Biochemist: The target is pyrroloquinoline quinone biosynthesis protein D from Sphingomonadales: MTDALRKLDDTYSETAIDDEIVLMSLRSGDFFSLQGTARSIWLLIDGSRTRANIVAALAAEYGVEPGAIAPDLDAFVAELQGVGVLAGG

The starting minibinder is: SEVDEAYRRLRRILASDISPPDALERFRDALEELREAVARRPSPASEVKLRLAERYYAILEKIVNDPDLSEEQKEIFRRGLRRPIRRF

Computed backbone of the complex, before any changes:
């Protein structure tokens, strides 16, 4: 689907350390830590899930309305796009 | 203290210009000293330092041993370890 969030796999390397994912940007050499909900969102981005799919999945998991999740997800997606590991923006 | 001295050694290695393979080797040696120091006098503070050191070791090991990274890319990431890891 054209709406699916897409990782730009050739812009970063990643490593898993216990329940943390560390992203290593090939563009800047900066390191980013993904834990908790941020890690869960990152793992849900599999090339087939839209922003809405992920909001719905998290809302269901946390037992809350999608509107309670959507702004935080949108901000996080924008950050990932801003550092260049997600397409778009 | 013995823990603080070992931990400062690890931080100096990360801050240095030492090449990725040499940095990994020196870090491993210093980490072993930290592990022993924490085991002798465990505390919440020393265990936090050990956890942070283990995290950096895992990252450095990945950088050095990743077959998909070029030597130039390993140097970029090695230098990047001098900067804080940003939490999302």
């Amino acid at each position: 689907m054209t709406d699916a969030l897409r990782k730009l796999d050739d812009t970063y390397s990643e490593t898993a350390i216990d329940d943390e994912i560390v992203l290593m940007s090939l563009r800047s050499g900066d390191f980013f830590s993904l834990q908790g909900t941020a890690r869960s969102i990152w793992l849900l981005i599999d090339g087939s899930r839209t922003r809405a799919n992920i909001v719905a999945a998290l809302a269901a998991e946390y037992g809350v309305e999608p509107g309670a999740i959507a702004p935080d997800l949108d901000a996080f997606v924008a950050e990932l796009q801003g550092v260049g590991v997600l397409a778009g923006g | 203290s013995e823990v603080d001295e070992a931990y400062r050694r690890l931080r100096r290695i990360l801050a240095s210009d030492i090449s990725p393979p040499d940095a990994l080797e020196r870090f491993r040696d210093a980490l072993e000293e930290l592990r022993e120091a924490v085991a002798r006098r465990p505390s919440p503070a020393s265990e936090v330092k050990l956890r942070l050191a283990e995290r950096y070791y895992a990252i450095l090991e990945k950088i050095v041993n990743d077959p998909d990274l070029s030597e130039e890319q390993k140097e970029i990431f090695r230098r990047g370890l001098r900067r804080p890891i940003r939490r999302f």

Structural biologist: Every structure and binding outcome here is computed, not measured.

Biochemist: Take Q73→N with G80→D, in the binder's fourth helix. Q73 rests against target L26, and G80 grazes target G29 and F31. How does this design stack up against the start?

Structural biologist: Far behind in predicted binding, with no reliable pose. Aspartate may crowd a spot where glycine fits, but either substitution could be responsible.

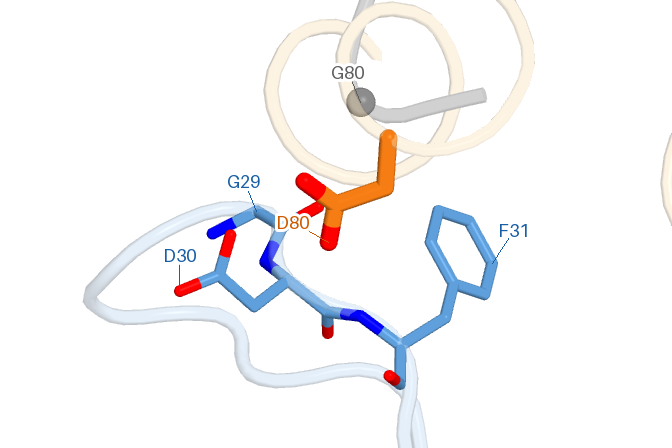
G80→D is overlaid on the earlier pose, with the old residue gray, the new one orange, and target G29, D30 and F31 blue. These views use one predicted model apiece and draw its polar contacts as dashes; the discussion ignores those that don't recur across predictions.

Biochemist: In the binder's loops, D66 brushes target S13, while R86 contacts target F32 and pairs its backbone with target F31 and S33. Does a design with D66→N and R86→E bind less well?

Structural biologist: Yes, far less well by prediction, and its placement is uncertain. Glutamate might repel nearby target E79, though the substitutions aren't separated.

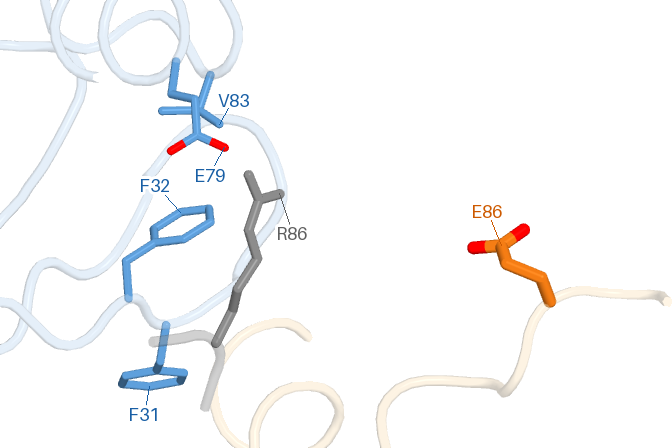
R86→E is overlaid on the earlier pose beside target F31, F32, E79 and V83.

Biochemist: Binder loop residue L69 has no steady target contact. Would L69→I make the binder better?

Structural biologist: Probably, yes; predicted binding improves, making this the incumbent. Isoleucine skims target S13 and M24, and binder I63 now meets M24. Binder I59 loses target I17, and binder R83 loses its hydrogen bond to target G29. The branched side chain may subtly reseat the binder.

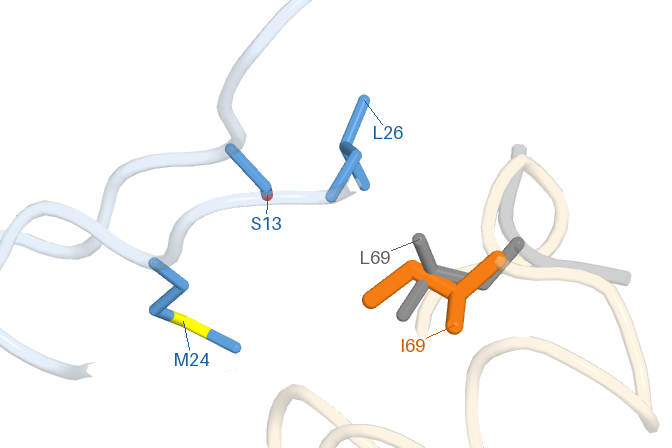
L69→I appears with target S13, M24 and L26.

Biochemist: K62, in the binder's third helix, lies against target T15 and M24 and hydrogen-bonds to target E14's backbone. How would you classify the effect of K62→Y on binding?

Structural biologist: Greatly decreased, in the prediction, with no dependable pose. A rigid ring probably cannot reproduce lysine's flexible reach to that backbone.

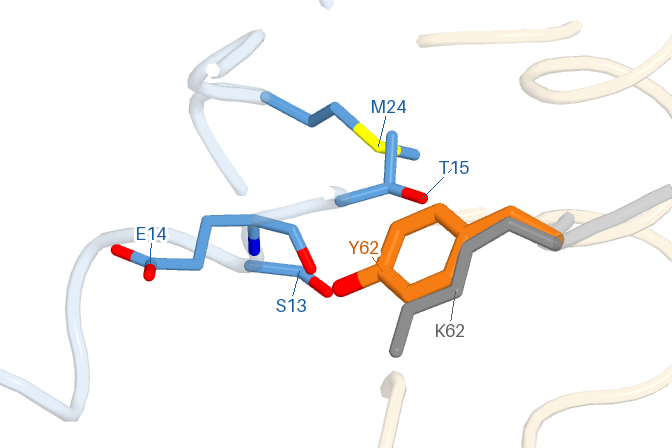
K62→Y is overlaid on the earlier pose near target S13, E14, T15 and M24.

Biochemist: R51 and E54, in that same helix, make no consistent target contact. Is R51→Y with E54→R favourable or unfavourable?

Structural biologist: Strongly favourable as modelled, and both carry forward. Y51 hydrogen-bonds to target E20, while R54 lies on target I17 and forms a salt bridge with target D18. Together they appear to extend the interface over this acidic patch.

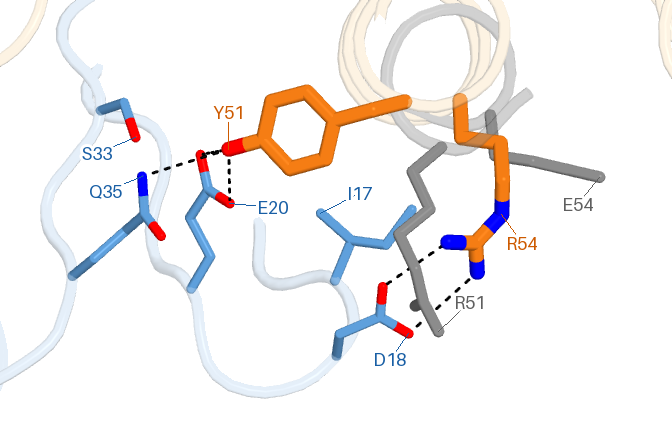
R51→Y and E54→R appear with target I17, D18, E20, S33 and Q35.

Biochemist: Binder I63, in helix three, contacts target M24, and binder Q73 contacts target L26. Does I63→W with Q73→Y hurt binding?

Structural biologist: Yes, it is predicted to hurt badly, and no convincing complex emerges. One or both rings may be too bulky.

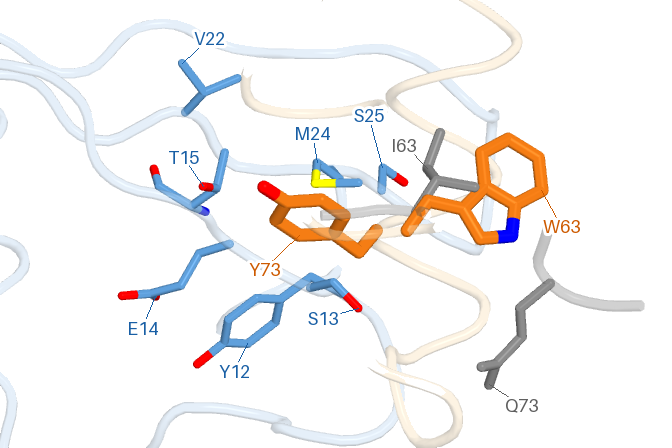
I63→W and Q73→Y are overlaid on the earlier pose near target S13, T15, V22 and M24.

Biochemist: Binder I59, in helix three, touches target V22 and F31. Binder F77, in helix four, covers target M24, S25, L26 and F31. How does I59→K with F77→I compare with the incumbent?

Structural biologist: Far behind in computed binding, without a settled pose. Burying lysine against hydrophobic residues is probably costly, and isoleucine may also fit poorly.

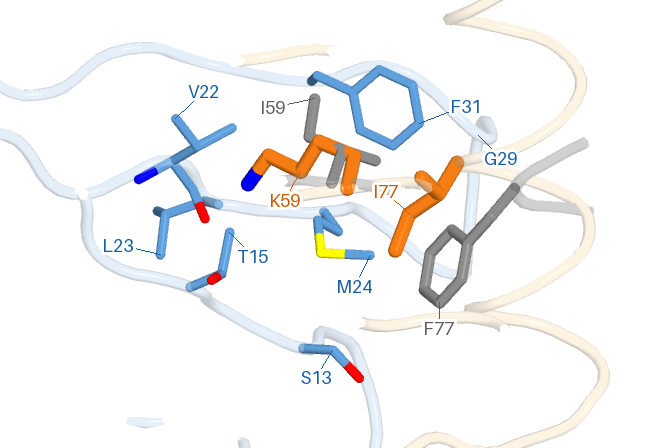
I59→K and F77→I are overlaid on the earlier pose near target V22, M24 and F31.

Biochemist: Binder R54 engages target I17 and D18. Binder loop residue R83 bonds to target S28's backbone and pairs with target D30. Do R54→T and R83→K together weaken binding?

Structural biologist: Yes, predicted binding is much weaker. T54 keeps I17 but loses the D18 salt bridge; K83 keeps D30 but loses the S28 hydrogen bond. Either loss could matter.

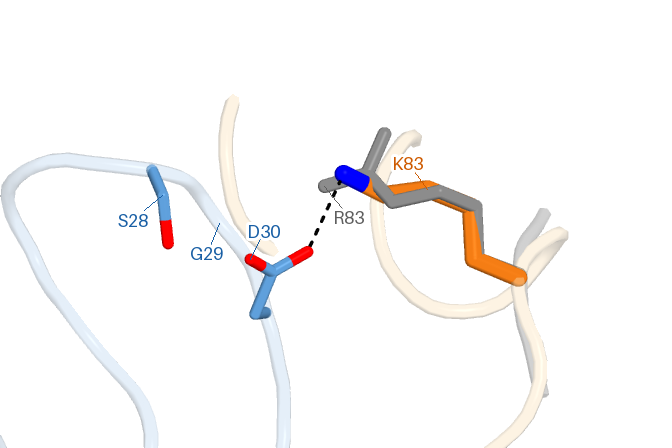
R83→K appears with target S28, G29 and D30.

Biochemist: Binder L81, in helix four, leans on target F31. Would L81→F improve things?

Structural biologist: Probably not; the prediction is far worse and gives no trustworthy pose. The space beside F31 may suit leucine's shape better than a larger, flat ring.

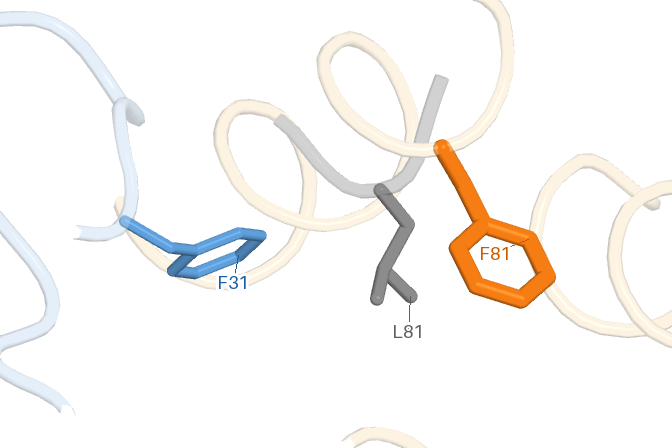
L81→F is overlaid on the earlier pose beside target F31.

Biochemist: R83→N alone replaces the binder arginine that holds target S28 and D30. Is binding increased, decreased or unchanged?

Structural biologist: Sharply decreased as computed, with no clear docking position. Asparagine is short and neutral, so it probably cannot span both partners, and it cannot form the salt bridge.

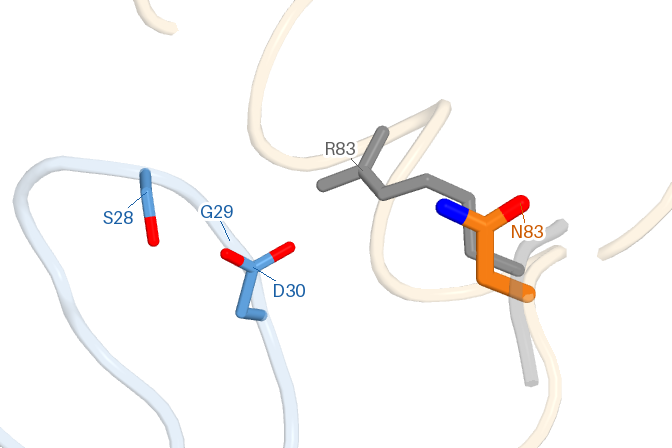
R83→N appears with target S28, G29 and D30.

Biochemist: Binder F77 covers target M24 through L26 and shares target F31 with binder L81. Is F77→N with L81→V favourable or unfavourable?

Structural biologist: Very unfavourable by prediction, and the binder cannot be placed reliably. Both side chains shrink and one turns polar, plausibly stripping hydrophobic cover from F31.

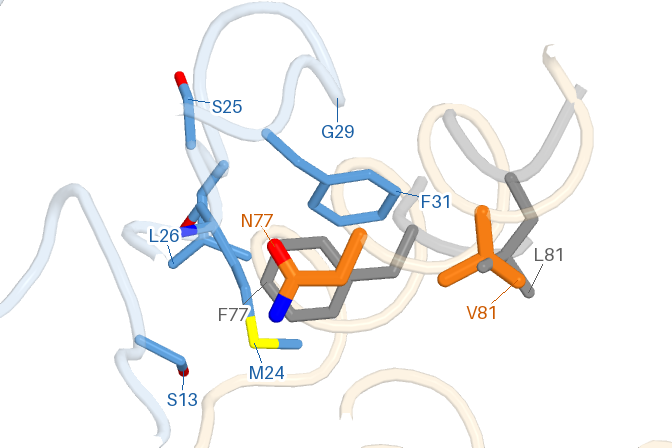
F77→N and L81→V are overlaid on the earlier pose near target M24, L26 and F31.

Biochemist: Binder I63 meets target M24, and binder loop residue I85 lies along target F31, F32 and S33. Does I63→T with I85→K hurt?

Structural biologist: Yes, modelled binding suffers greatly, leaving no credible pose. Polar replacements may suit these largely hydrophobic contacts poorly, though I can't divide the blame.

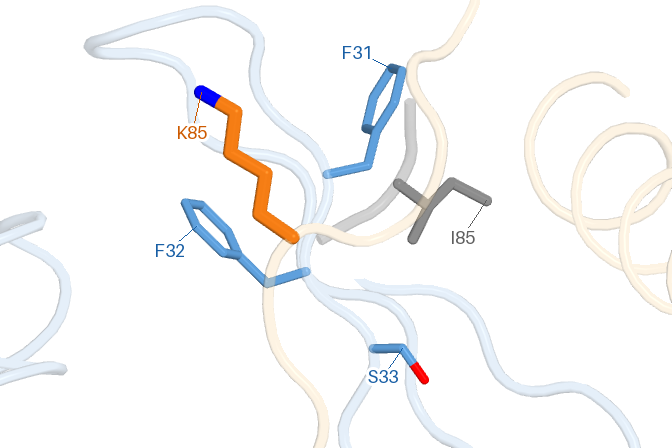
I85→K is overlaid on the earlier pose beside target F31, F32 and S33.

Biochemist: Binder R55, in helix three, forms a salt bridge with target E20, and binder I85 lines target F31 through S33. Where does R55→K with I85→V stand against the incumbent?

Structural biologist: Behind it, in the prediction. K55 keeps the bridge and nestles against target I17, E20 and V22, while V85 retains all of isoleucine's partners. The contacts don't explain the decline.

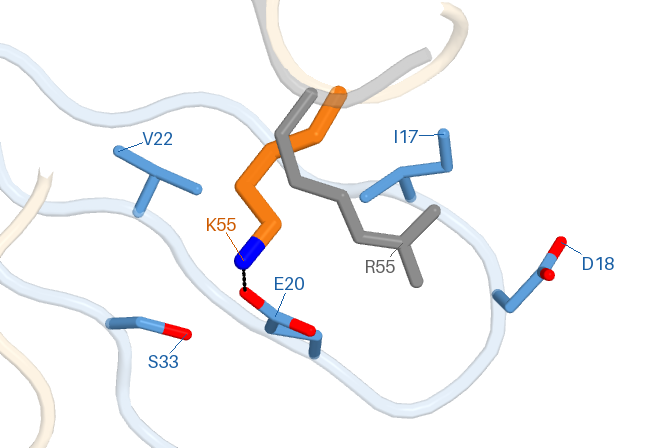
R55→K appears with target I17, D18, E20, V22 and S33.

Biochemist: Binder E33, in helix two, has no steady target contact, while binder F77 covers target M24, S25, L26 and F31. Does a design with E33→R and F77→L bind less well?

Structural biologist: No, it is predicted to bind better and becomes the incumbent. R33 has no steady contact either, and L77 keeps all but S25. Binder R55 gains target V22 and binder I76 gains target S28, while binder K62 loses its bond to target E14 and binder I63 eases off target M24. Leucine may let the helices resettle, though R33 could contribute indirectly.

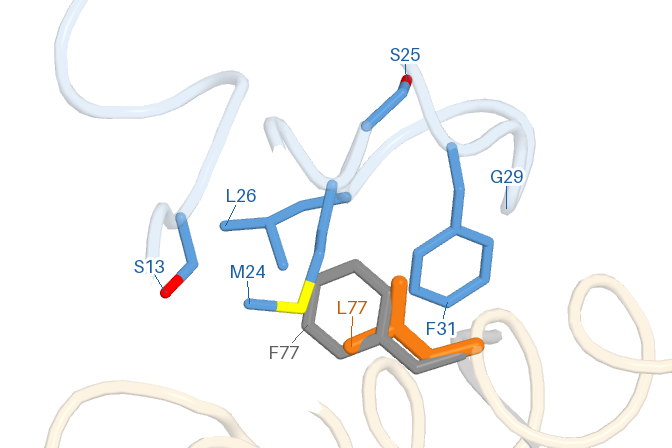
F77→L appears with target M24, S25, L26 and F31.

Biochemist: Binder R86 now has a salt bridge to target E79, besides touching target F32 and pairing backbones with target F31 and S33. Would R86→F make the binder better?

Structural biologist: Probably not; predicted binding looks about unchanged, so the incumbent stays. F86 keeps the backbone bonds and F32 contact without the bridge, and binder F88 loses target V83. Backbone pairing seems to matter more here than positive charge.

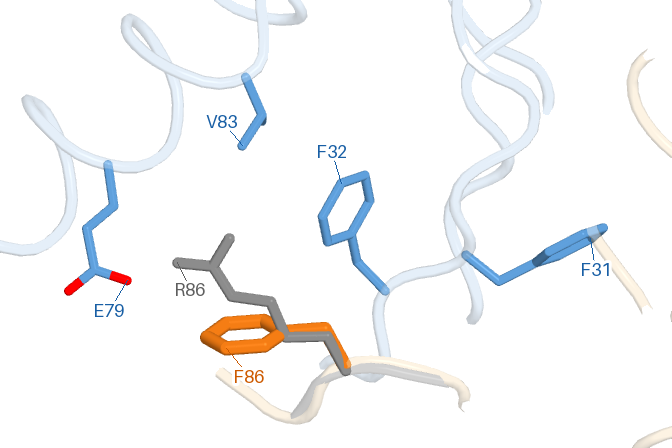
R86→F appears with target F31, F32, E79 and V83.

Biochemist: In the binder's fourth helix, I76 touches target S28 and L81 touches target F31. How would you classify binding after I76→L with L81→I?

Structural biologist: Greatly decreased as modelled, with the pose unresolved. Size and hydrophobicity are conserved, so branching probably matters at one or both positions.

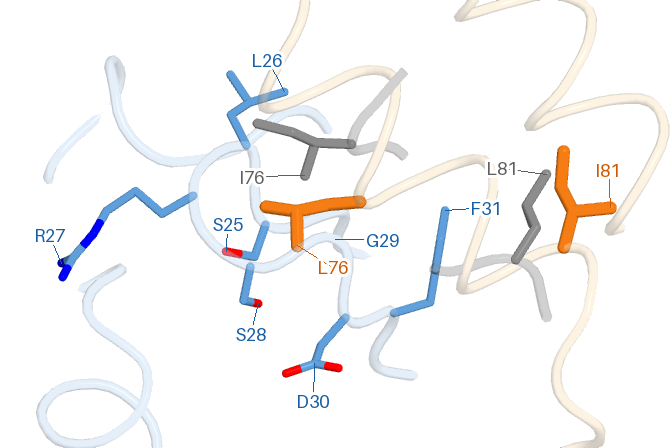
I76→L and L81→I are overlaid on the earlier pose near target L26, S28 and F31.

Biochemist: Binder I63 now only grazes target M24 and F31. Binder R83 holds target D30 and the backbones of target S28 and G29. Is I63→F with R83→Y favourable or unfavourable?

Structural biologist: Strongly unfavourable in the prediction, with no well-defined complex. Losing arginine's charge and hydrogen bonds could suffice, so phenylalanine's own effect is unclear.

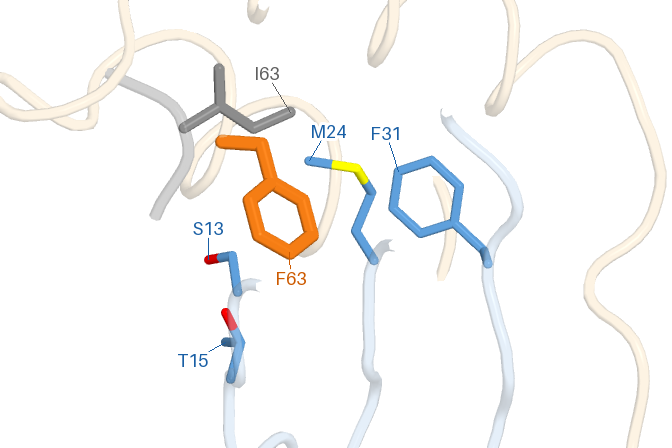
I63→F appears with target S13, T15, M24 and F31.

Biochemist: Which design is best overall?

Structural biologist: The one carrying E33→R, R51→Y, E54→R, L69→I and F77→L. It has a confidently modelled interface and is predicted to bind far better than the start: SEVDEAYRRLRRILASDISPPDALERFRDALERLREAVARRPSPASEVKLYLARRYYAILEKIVNDPDISEEQKEILRRGLRRPIRRF

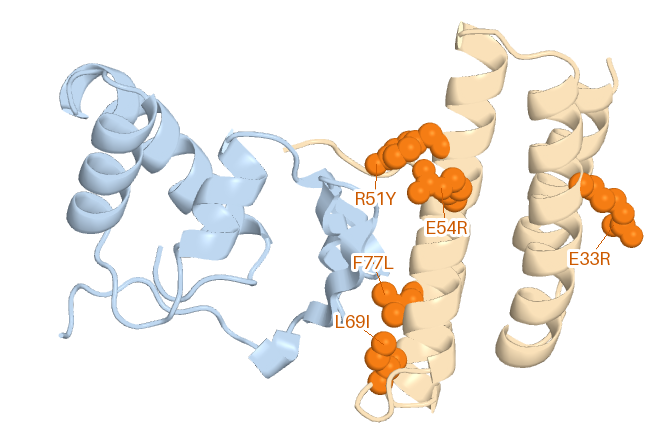
The final complex shows the target pale blue and the binder pale orange, with side chains changed from the start as orange spheres.

Biochemist: So what does this target want from a binder?

Structural biologist: The predictions favour closely fitting aliphatic side chains, binder I59, L77, L81 and I85, around target F31 and neighbouring V22, M24 and L26. The binder's tail pairs its backbone with target F31 and S33 through R86 and F88. Position 86 tolerates phenylalanine, while F88, never varied, nestles among target F32, L34, F76, L80 and V83.

Around that core, they favour long side chains offering hydrogen bonds or positive charge: binder Y51, R54 and R55 for target D18 and E20, and binder R83 for target D30 and the adjacent backbone. Lysine is preferred to tyrosine at binder position 62.

They argue against phenylalanine at binder position 81 and asparagine at 83. Less certainly, because the substitutions come in pairs, they discourage polar residues in the hydrophobic core, rings at 63 and acidic residues at 80 or 86. Even exchanging leucine and isoleucine can shift predicted binding either way, so shape deserves as much attention as hydrophobicity.